# Side-chain replacements at the interface of a nanobody with a TolA C-terminal domain protein

The target was a cell envelope integrity TolA C-terminal domain-containing protein from Pantoea, possibly a single domain of it: MKKTLTFICLILLAGCQTHTKQTPGKALSFPTALEIKNQCESETPQQVGSRELHVWMCQSVTAIESRFFDADKYQGKTCDIVITQPLGMQPTNVNAEGGDPALCTVALEATEQAINSGTFPMRPATLKDKFILHFAPEGG

The starting binder was a nanobody (VHH) of 116 residues: EVQLVESGGGLVQAGGSLRLFCAASGFTVSGQNMAWLRQAPGKRREWVALIYGRAISFYADSVKDRFTISRDNAKNTVSLQMNSLKPEDTAIYFCARNEGSSGILWGQGTQVTVSS

Folding the sequences together gives this model.
């Protein structure tokens, strides 16, 4: 008697289980992509320039700076983070190009975490595929 | 009580440099979304440089690599260093604080004129 086919169907029904990727336990500590989008859309003025670009700037900064700690340690330092992001995609390349080595390390790390968590926004068509984030943390 | 006051504008030859200053009173510039915008005659006001949050700056393509926005928390100022100036940079330059859906707090502007 062939009984082997019966239990295979039951295995497939378990496909919705919560063995998700390690969703960071920081959903309450880090804002979600939707929360960032809603905040930035409500906070961006209707005037001047491309609103879509300003919303994107707000979203990218919010995602990155939520992962960028100890900004005051780097007062007076700078770092350029160069991002390549094709339209409709997440960034495909992120490099630090010039600046303070210690700041560039943490800036790159914060940027990569924003991308890997899915909180970094899709870019508007008005932004070129390759662009620079200039890190210059506030000094006292 | 809350104000932004720009200074440092003037007449400069093409290829020259200027530094604009924006003095804030009634609030601290630290951690604020601050911007420089400009308005050329007969054109709408356009953004030039932004400093968002505590660390990250953005530049319009037309000024990238020539202009630098910076913040001095001790003096409570935001500045715009403008190098390699072109006649197309002639405009009234405004400092601004982005207040979200409440709008924008503006300074009164400072004139920059770049002659050939």
């Amino acid at each position: 008697m062939k009984k082997t086919l019966t239990f295979i169907c039951l295995i497939l029904l378990a496909g919705c289980q919560t063995h998700t990727k390690q969703t960071p336990g920081k959903a309450l500590s880090f804002p979600t992509a939707l929360e960032i989008k809603n905040q930035c859309e409500s906070e961006t003025p209707q005037q001047v320039g491309s609103r879509e670009l300003h919303v994107w700037m707000c979203q990218s900064v919010t995602a990155i700076e939520s992962r960028f700690f100890d900004a005051d340690k780097y007062q007076g330092k700078t770092c350029d983070i160069v991002i390549t992001q094709p339209l409709g995609m997440q960034p495909t390349n992120v490099n630090a190009e010039g600046g303070d080595p210690a700041l560039c390390t943490v800036a790159l790390e914060a940027t990569e975490q924003a991308i890997n968590s899915g909180t970094f926004p899709m870019r508007p068509a008005t932004l070129k595929d390759k662009f620079i984030l200039h890190f210059a943390p506030e000094g006292g | 009580e809350v104000q932004l006051v720009e200074s440092g504008g003037g007449l400069v030859q093409a290829g020259g440099s200027l530094r604009l200053f924006c003095a804030a009173s009634g609030f601290t510039v630290s951690g604020q979304n601050m911007a420089w915008l400009r308005q050329a005659p007969g054109k709408r006001r356009e953004w030039v440089a932004l400093i968002y949050g505590r660390a990250i700056s953005f530049y319009a393509d037309s000024v990238k690599d020539r202009f630098t926005i910076s913040r001095d928390n001790a003096k409570n100022t935001v500045s715009l260093q403008m190098n390699s100036l072109k006649p197309e940079d002639t405009a009234i330059y405004f400092c601004a604080r982005n207040e979200g859906s409440s709008g924008i707090l503006w300074g009164q502007g400072t004139q920059v004129t770049v002659s050939s």

In the starting complex, the binder's CDR2 ran along the target's strand at His134, reached the following loop at Glu138, and covered a helical face bearing Met57, Val61 and Glu65. CDR3 met the target at Glu43 and Pro45. Residues are numbered sequentially along each chain, without an antibody numbering scheme.

All structures were modelled, and all binding outcomes were predicted from them rather than measured. Each mutant was compared with its parent, the best design up to that point.

## CDR2 and the helical face

For the Gln32His + Ile51Val mutant, predicted binding was essentially unchanged. Binder position 32, in CDR1, made no steady target contact as either residue. In CDR2, Ile51 had made none either, and Val51 only grazed the target's Glu138, although the binder's Ile56 gained packing against target Glu65. Both replacements were peripheral, and neither was kept.

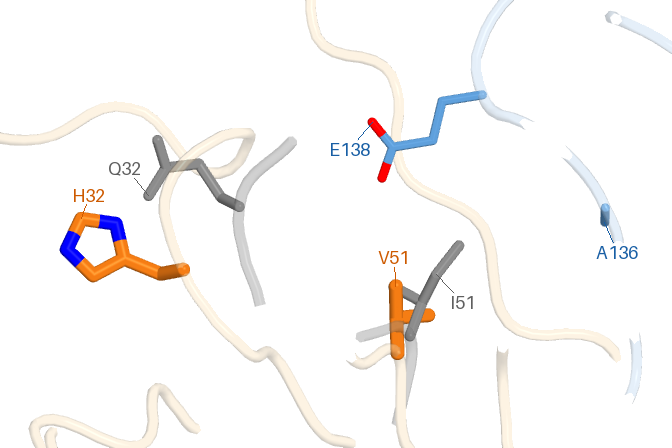
Ile51Val and Gln32His near the target's Ala136 and Glu138, with old side chains in gray, new ones in orange and target residues in blue. In every panel, a dashed line is a polar contact in that particular model; the description keeps to bonds found in a majority of the models.

The binder with Ala55Tyr + Ile56Thr was expected to bind less avidly than the parent. Ala55 had packed against the target's Phe68 and Pro137, and Ile56 against its Val61, Ile64 and Phe135, while the backbone of both hydrogen-bonded to target Glu65. The mutant could not be placed reliably. Tyrosine may have crowded the first site, or polar threonine may have suited the hydrophobic second site poorly. The pair was discarded.

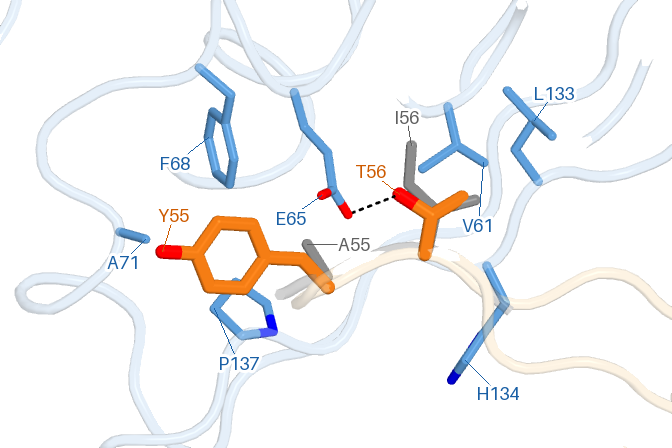
Ala55Tyr and Ile56Thr among the target's Val61, Glu65, Phe68, His134 and Pro137.

The prediction for Ile56Tyr alone was poorer binding, and again no dependable complex emerged. The parent's isoleucine lay between the target's helix, at Val61 and Ile64, and its strand, at Phe135. Since both tyrosine and threonine appeared in weaker mutants, this space probably favored a compact, wholly nonpolar side chain. Ile56 stayed.

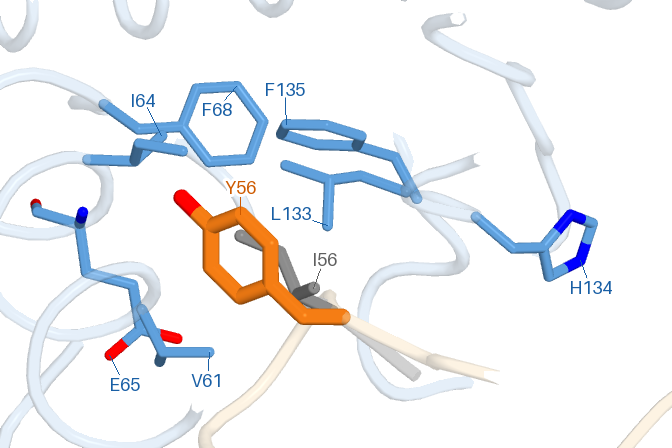
Ile56Tyr beside the target's Val61, Ile64, Glu65 and Phe135.

With Tyr52Val, the interface was predicted to be weaker. The binder's tyrosine had lain across the target's Met57, Cys58 and Val61, and the mutant had no well-defined binding mode. Valine would cover less of this helical face, a plausible but tentative explanation. Tyr52 was retained.

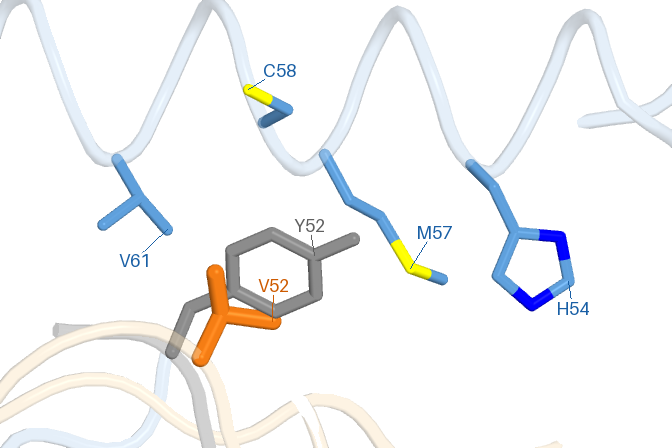
Tyr52Val against the target's His54, Met57, Cys58 and Val61.

## CDR3 and the region around target Pro45

The Ser101Phe mutant was expected to bind less avidly than the parent and was dropped. The binder's Ser101 had only brushed the target's Ser42 and Glu43, yet the phenylalanine left the placement uncertain. Such light contacts did not explain the loss, though a rigid hydrophobic ring may have been ill suited to these polar surroundings.

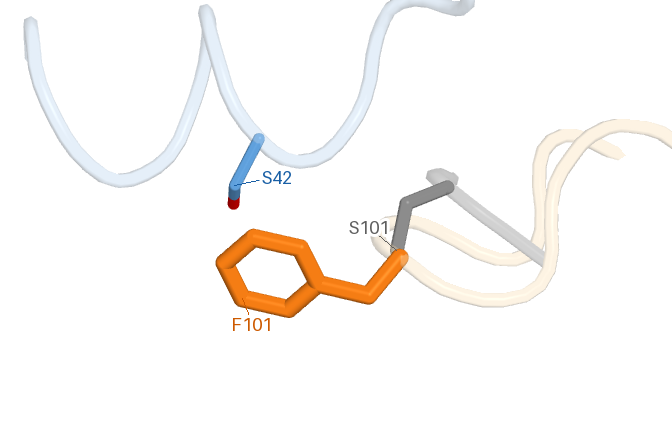
Ser101Phe near the target's Ser42.

For Gly100His, the prediction was binding about equal to the parent's. The binder's glycine had formed a main-chain hydrogen bond with the backbone of target Glu43. Histidine preserved it and also packed against that glutamate. The position thus had room for a side chain but apparently gained nothing from this one, and glycine remained.

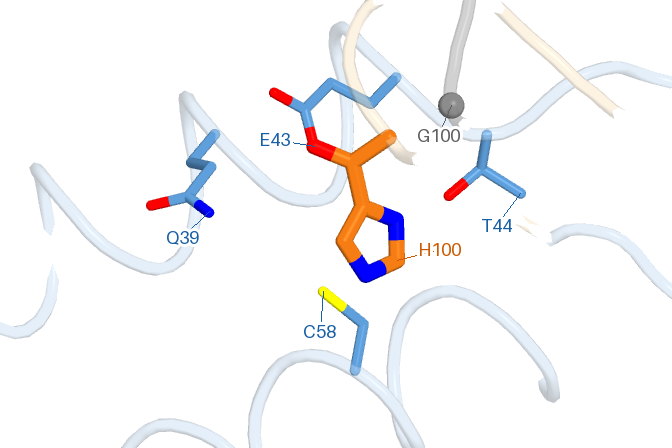
Gly100His among the target's Gln39, Glu43, Thr44 and Cys58.

For Tyr52Val + Asn98Asp, the modelled interface bound about as well as the parent's. Val52 kept the contact with target Val61 but not those with Met57 and Cys58, and the binder's Trp47 lost target Leu53. Whereas Asn98 had packed against target Pro45, Asp98 lay only loosely near Glu43, Pro45 and His54. These sparser contacts did not explain why the pair fared better than Tyr52Val alone, but the tyrosine was evidently not always indispensable. The parent stood.

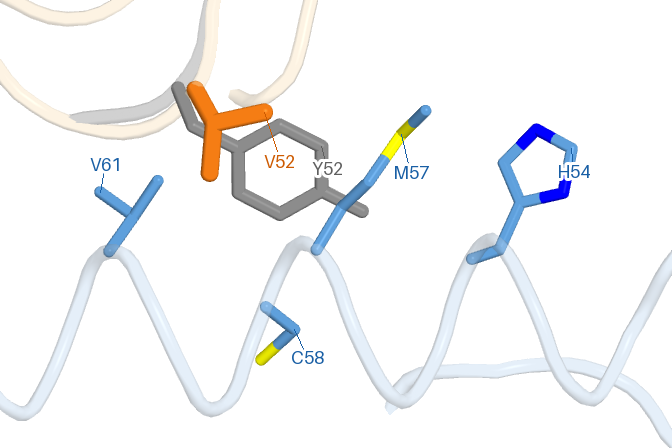
Tyr52Val, from the double mutant, facing the target's His54, Met57, Cys58 and Val61.

The binder with Asn98Phe was expected to bind far more avidly, and it became the new parent. Like the asparagine, Phe98 packed against the target's Pro45, and the binder's Ser101 gained a backbone hydrogen bond to target Gln46. Aromatic rings stack well against proline, so the phenylalanine probably buried this surface better than the small amide had, perhaps steadying CDR3 as well.

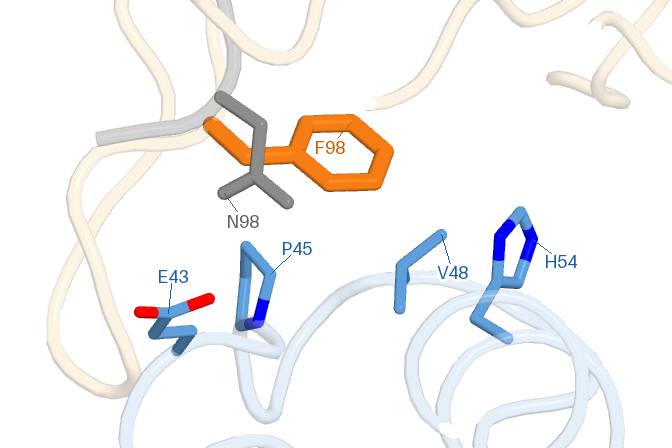
Asn98Phe among the target's Glu43, Pro45, Val48 and His54.

## The target strand at His134

Tyr59Phe left predicted binding unaffected. Either ring at this CDR2 position packed against the target's His134, and the mutant added a contact between the binder's Asp61 and target Lys128. The tyrosine hydroxyl therefore seemed to contribute little, but its removal offered no advantage and was not adopted.

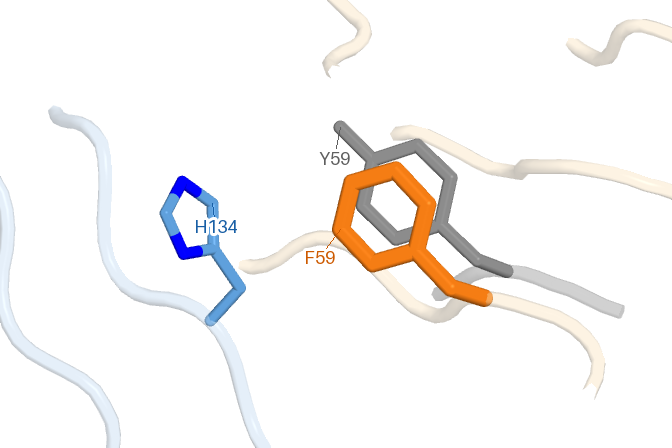
Tyr59Phe beside the target's His134.

For Ser57Tyr, the interface was computed to bind worse. Tyr57 kept the serine's backbone hydrogen bond with target His134 and added packing against His134 and Ala136. Elsewhere, however, the binder's Leu50 lost target His54, its Phe58 lost target Val61, and its Arg54 lost a hydrogen bond to the backbone of target Glu65. Accommodating the ring along the strand may have shifted CDR2 away from the helix. The replacement was rejected.

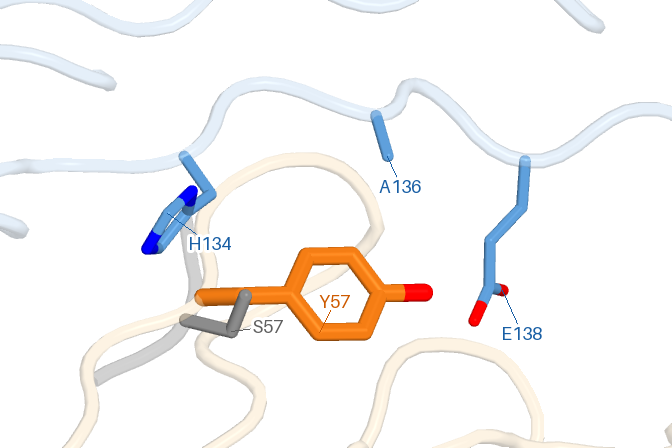
Ser57Tyr alongside the target's His134, Ala136 and Glu138.

## The flank at target Glu43

The Asn33Lys + Ser101Arg mutant was expected to bind more avidly than the parent and took its place. In CDR1, Asn33 had scarcely reached the target's Glu43, whereas Lys33 packed against it and formed a salt bridge. Arg101 kept the backbone bonds that the serine now made with target Ser42 and Gln46, packed against Gln46, and hydrogen-bonded to the backbone of Glu41. Positive charge plausibly suited this acidic stretch, despite the nearby target Arg51. This mutant alone could not apportion the gain.

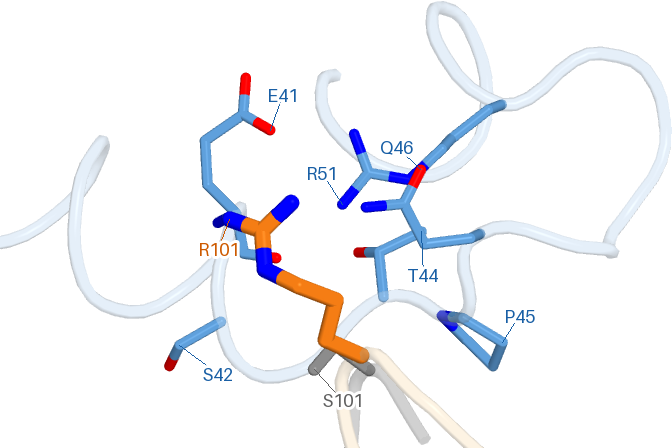
Ser101Arg among the target's Glu41, Ser42, Gln46 and Arg51.

## CDR2 between helix and strand

The prediction for Gly53Val was no real change in binding, and it was not carried forward. The binder's glycine had lightly touched target Val61 and Glu65, and valine grazed only Glu65. The binder's Tyr52 traded a hydrogen bond to target His54 for one to the backbone of Cys58. Its Lys33 lost packing against target Glu43, and its Arg71 lost a salt bridge to target Glu138. The interface appeared to absorb these adjustments.

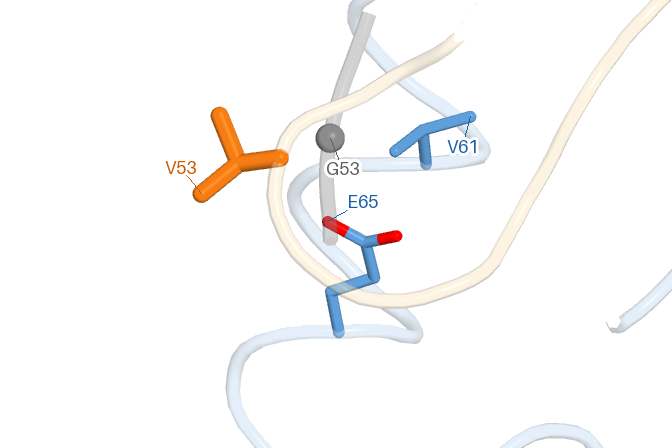
Gly53Val near the target's Val61 and Glu65.

With Ser57Thr, the interface was predicted to bind better, and this mutant became the parent. Thr57 retained the main-chain pairing with target His134 and added a side-chain hydrogen bond to that residue's backbone, although the binder's Trp47 lost target Met57. Threonine favors extended strands and is much smaller than tyrosine, so it may have reinforced the pairing without crowding it.

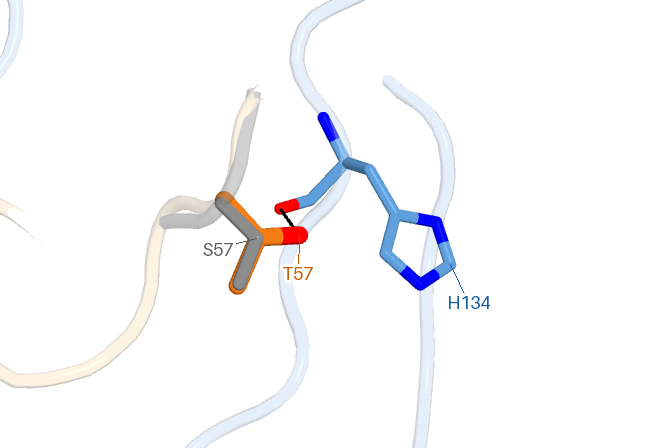
Ser57Thr next to the target's His134.

The binder with Phe58Leu was also expected to bind more avidly than its parent, and the replacement was kept. Phe58 had packed against the target's Trp56, Met57, Val61 and Leu133, while leucine retained only Met57. Its neighbors gained, with the binder's Ile56 reaching target Leu133, Tyr59 reaching target His134, and Asp61 reaching target Lys128. The binder's Trp47, Tyr52 and Arg101 lost contacts with target His54, Val61 and Glu41, respectively. The smaller side chain may have let CDR2 settle closer to the strand.

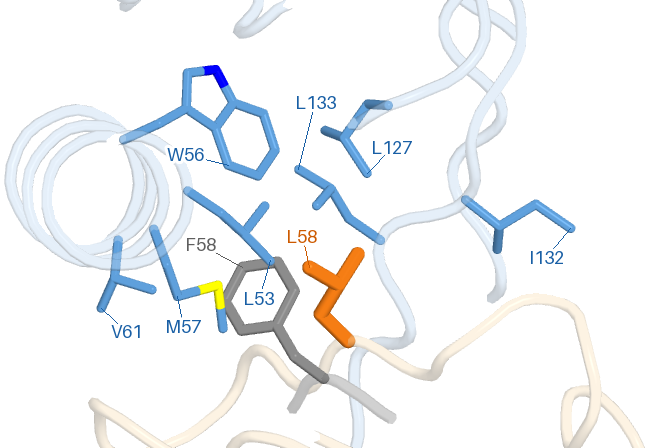
Phe58Leu among the target's Trp56, Met57, Val61 and Leu133.

## CDR3 and CDR1 around target Pro45 and Glu43

For Phe98Gly, the prediction was much poorer binding. In this parent, the binder's Phe98 packed against the target's Pro45, Val48 and His54, and without the ring no reliable complex was obtained. Glycine presumably left that patch uncovered and made CDR3 more flexible. Phenylalanine was retained.

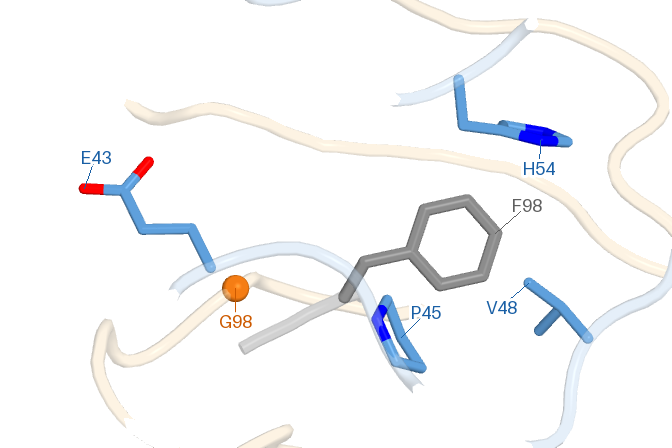
Phe98Gly facing the target's Glu43, Pro45, Val48 and His54.

For Gly53Ser + Phe98Asp, the interface was predicted to be far weaker, and the parent stood. The mutant could not be positioned with confidence. The binder's Gly53 had only skimmed target Val61 and Glu65, and had tolerated valine, so suspicion fell on exchanging the ring at 98 for a charge beside target Pro45 and Val48. Aspartate had seemed harmless earlier, but it had then replaced asparagine, with no ring to lose. A contribution from the serine could not be excluded.

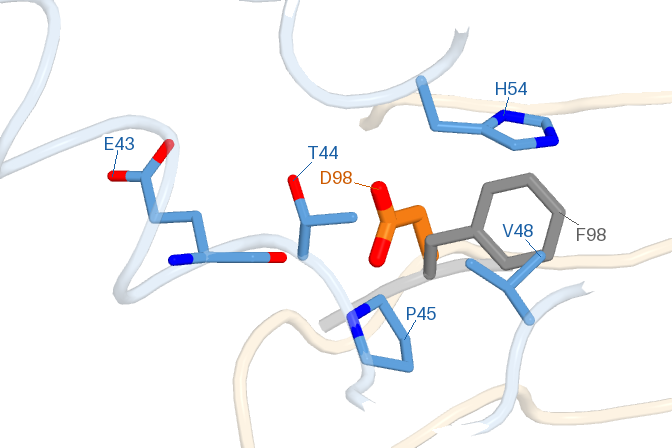
Phe98Asp, laid onto the parent's pose, near the target's Glu43, Pro45, Val48 and His54.

The Phe98Tyr + Arg101Glu mutant was expected to bind less avidly than the parent and was set aside. Tyr98 preserved the ring's packing and added a hydrogen bond to target His54. Glu101 kept the backbone bonds to target Ser42 and Gln46, gained a side-chain bond to Gln46, and removed the like-charge pairing with target Arg51. The binder's Trp47 and Tyr52 gained packing on the helix, but its Leu50 and Tyr52 lost interactions with target His54, and its Lys33 lost target Cys58. The hydroxyl may have disturbed the arrangement around His54, or the glutamate may have been repelled by target Glu41 and Glu43; the two effects were not separated.

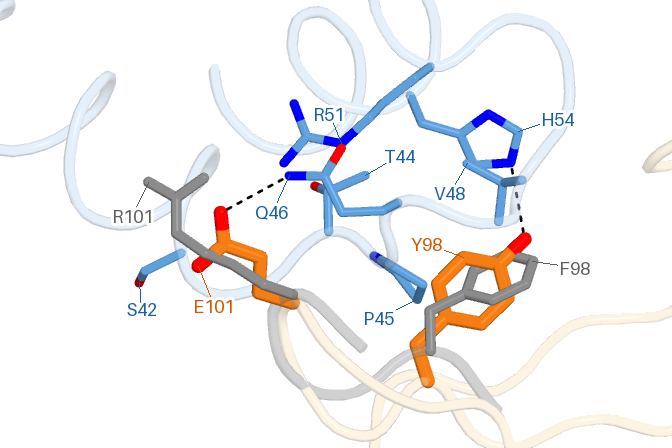
Arg101Glu and Phe98Tyr among the target's Ser42, Pro45, Gln46, Val48, Arg51 and His54.

The reversion Lys33Asn left predicted binding about the same. Lysine had formed a salt bridge with target Glu43 and packed against Cys58, whereas asparagine only brushed them. The binder's Arg54 gained a salt bridge to target Glu65, while its Ala55 lost contacts with target Glu65 and Phe68. The lysine's bridge was thus dispensable here, suggesting that Arg101 had supplied more of their joint gain, although the parent had changed since then. Lys33 stayed.

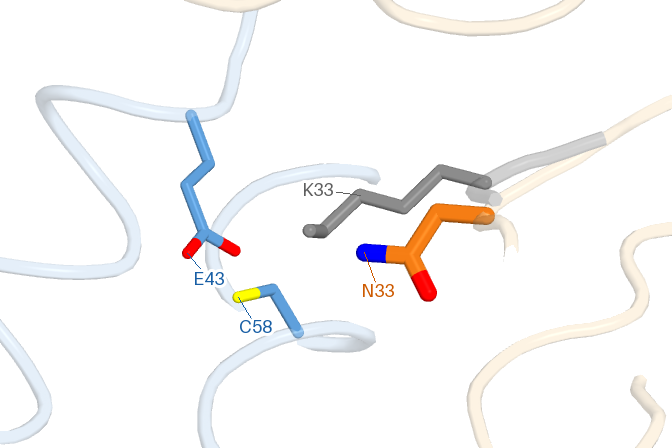
Lys33Asn near the target's Glu43 and Cys58.

## The resulting interface

The best design carried Asn33Lys + Ser57Thr + Phe58Leu + Asn98Phe + Ser101Arg. Its interface was modelled with confidence, and it was predicted to bind far better than the starting nanobody.

Its sequence was: EVQLVESGGGLVQAGGSLRLFCAASGFTVSGQKMAWLRQAPGKRREWVALIYGRAITLYADSVKDRFTISRDNAKNTVSLQMNSLKPEDTAIYFCARFEGRSGILWGQGTQVTVSS

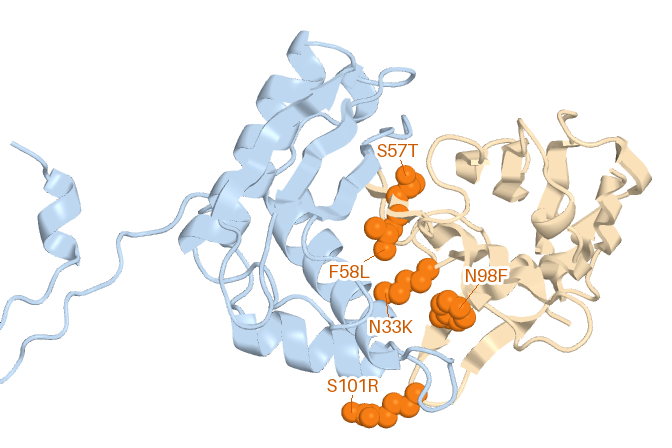
The whole final complex, with the target in pale blue, the binder in pale orange and the side chains that differ from the start as orange spheres.

The predictions favored a binder anchored in two regions. In CDR3, the clearest preference was for phenylalanine at 98, covering the target's Pro45, Val48 and His54. Arginine was the preferred residue at binder position 101, with the loop backbone bonded to target Ser42, Glu43 and Gln46. In CDR2, the predictions favored small Ala55 and aliphatic Ile56 between the target's helix and strand, Thr57 paired with target His134, and Leu58 and Tyr52 on the helix around target Met57. Binder positions 33, 53, 59 and 100 tolerated the individual alternatives tested.

The predictions argued against removing the ring at binder position 98, placing aromatic side chains at 56, 57 or 101, and shrinking Tyr52 on its own. They also disfavored the combinations Ala55Tyr + Ile56Thr and Phe98Tyr + Arg101Glu. Overall, they favored side chains that fitted without displacing their neighbors over those that merely added contacts of their own.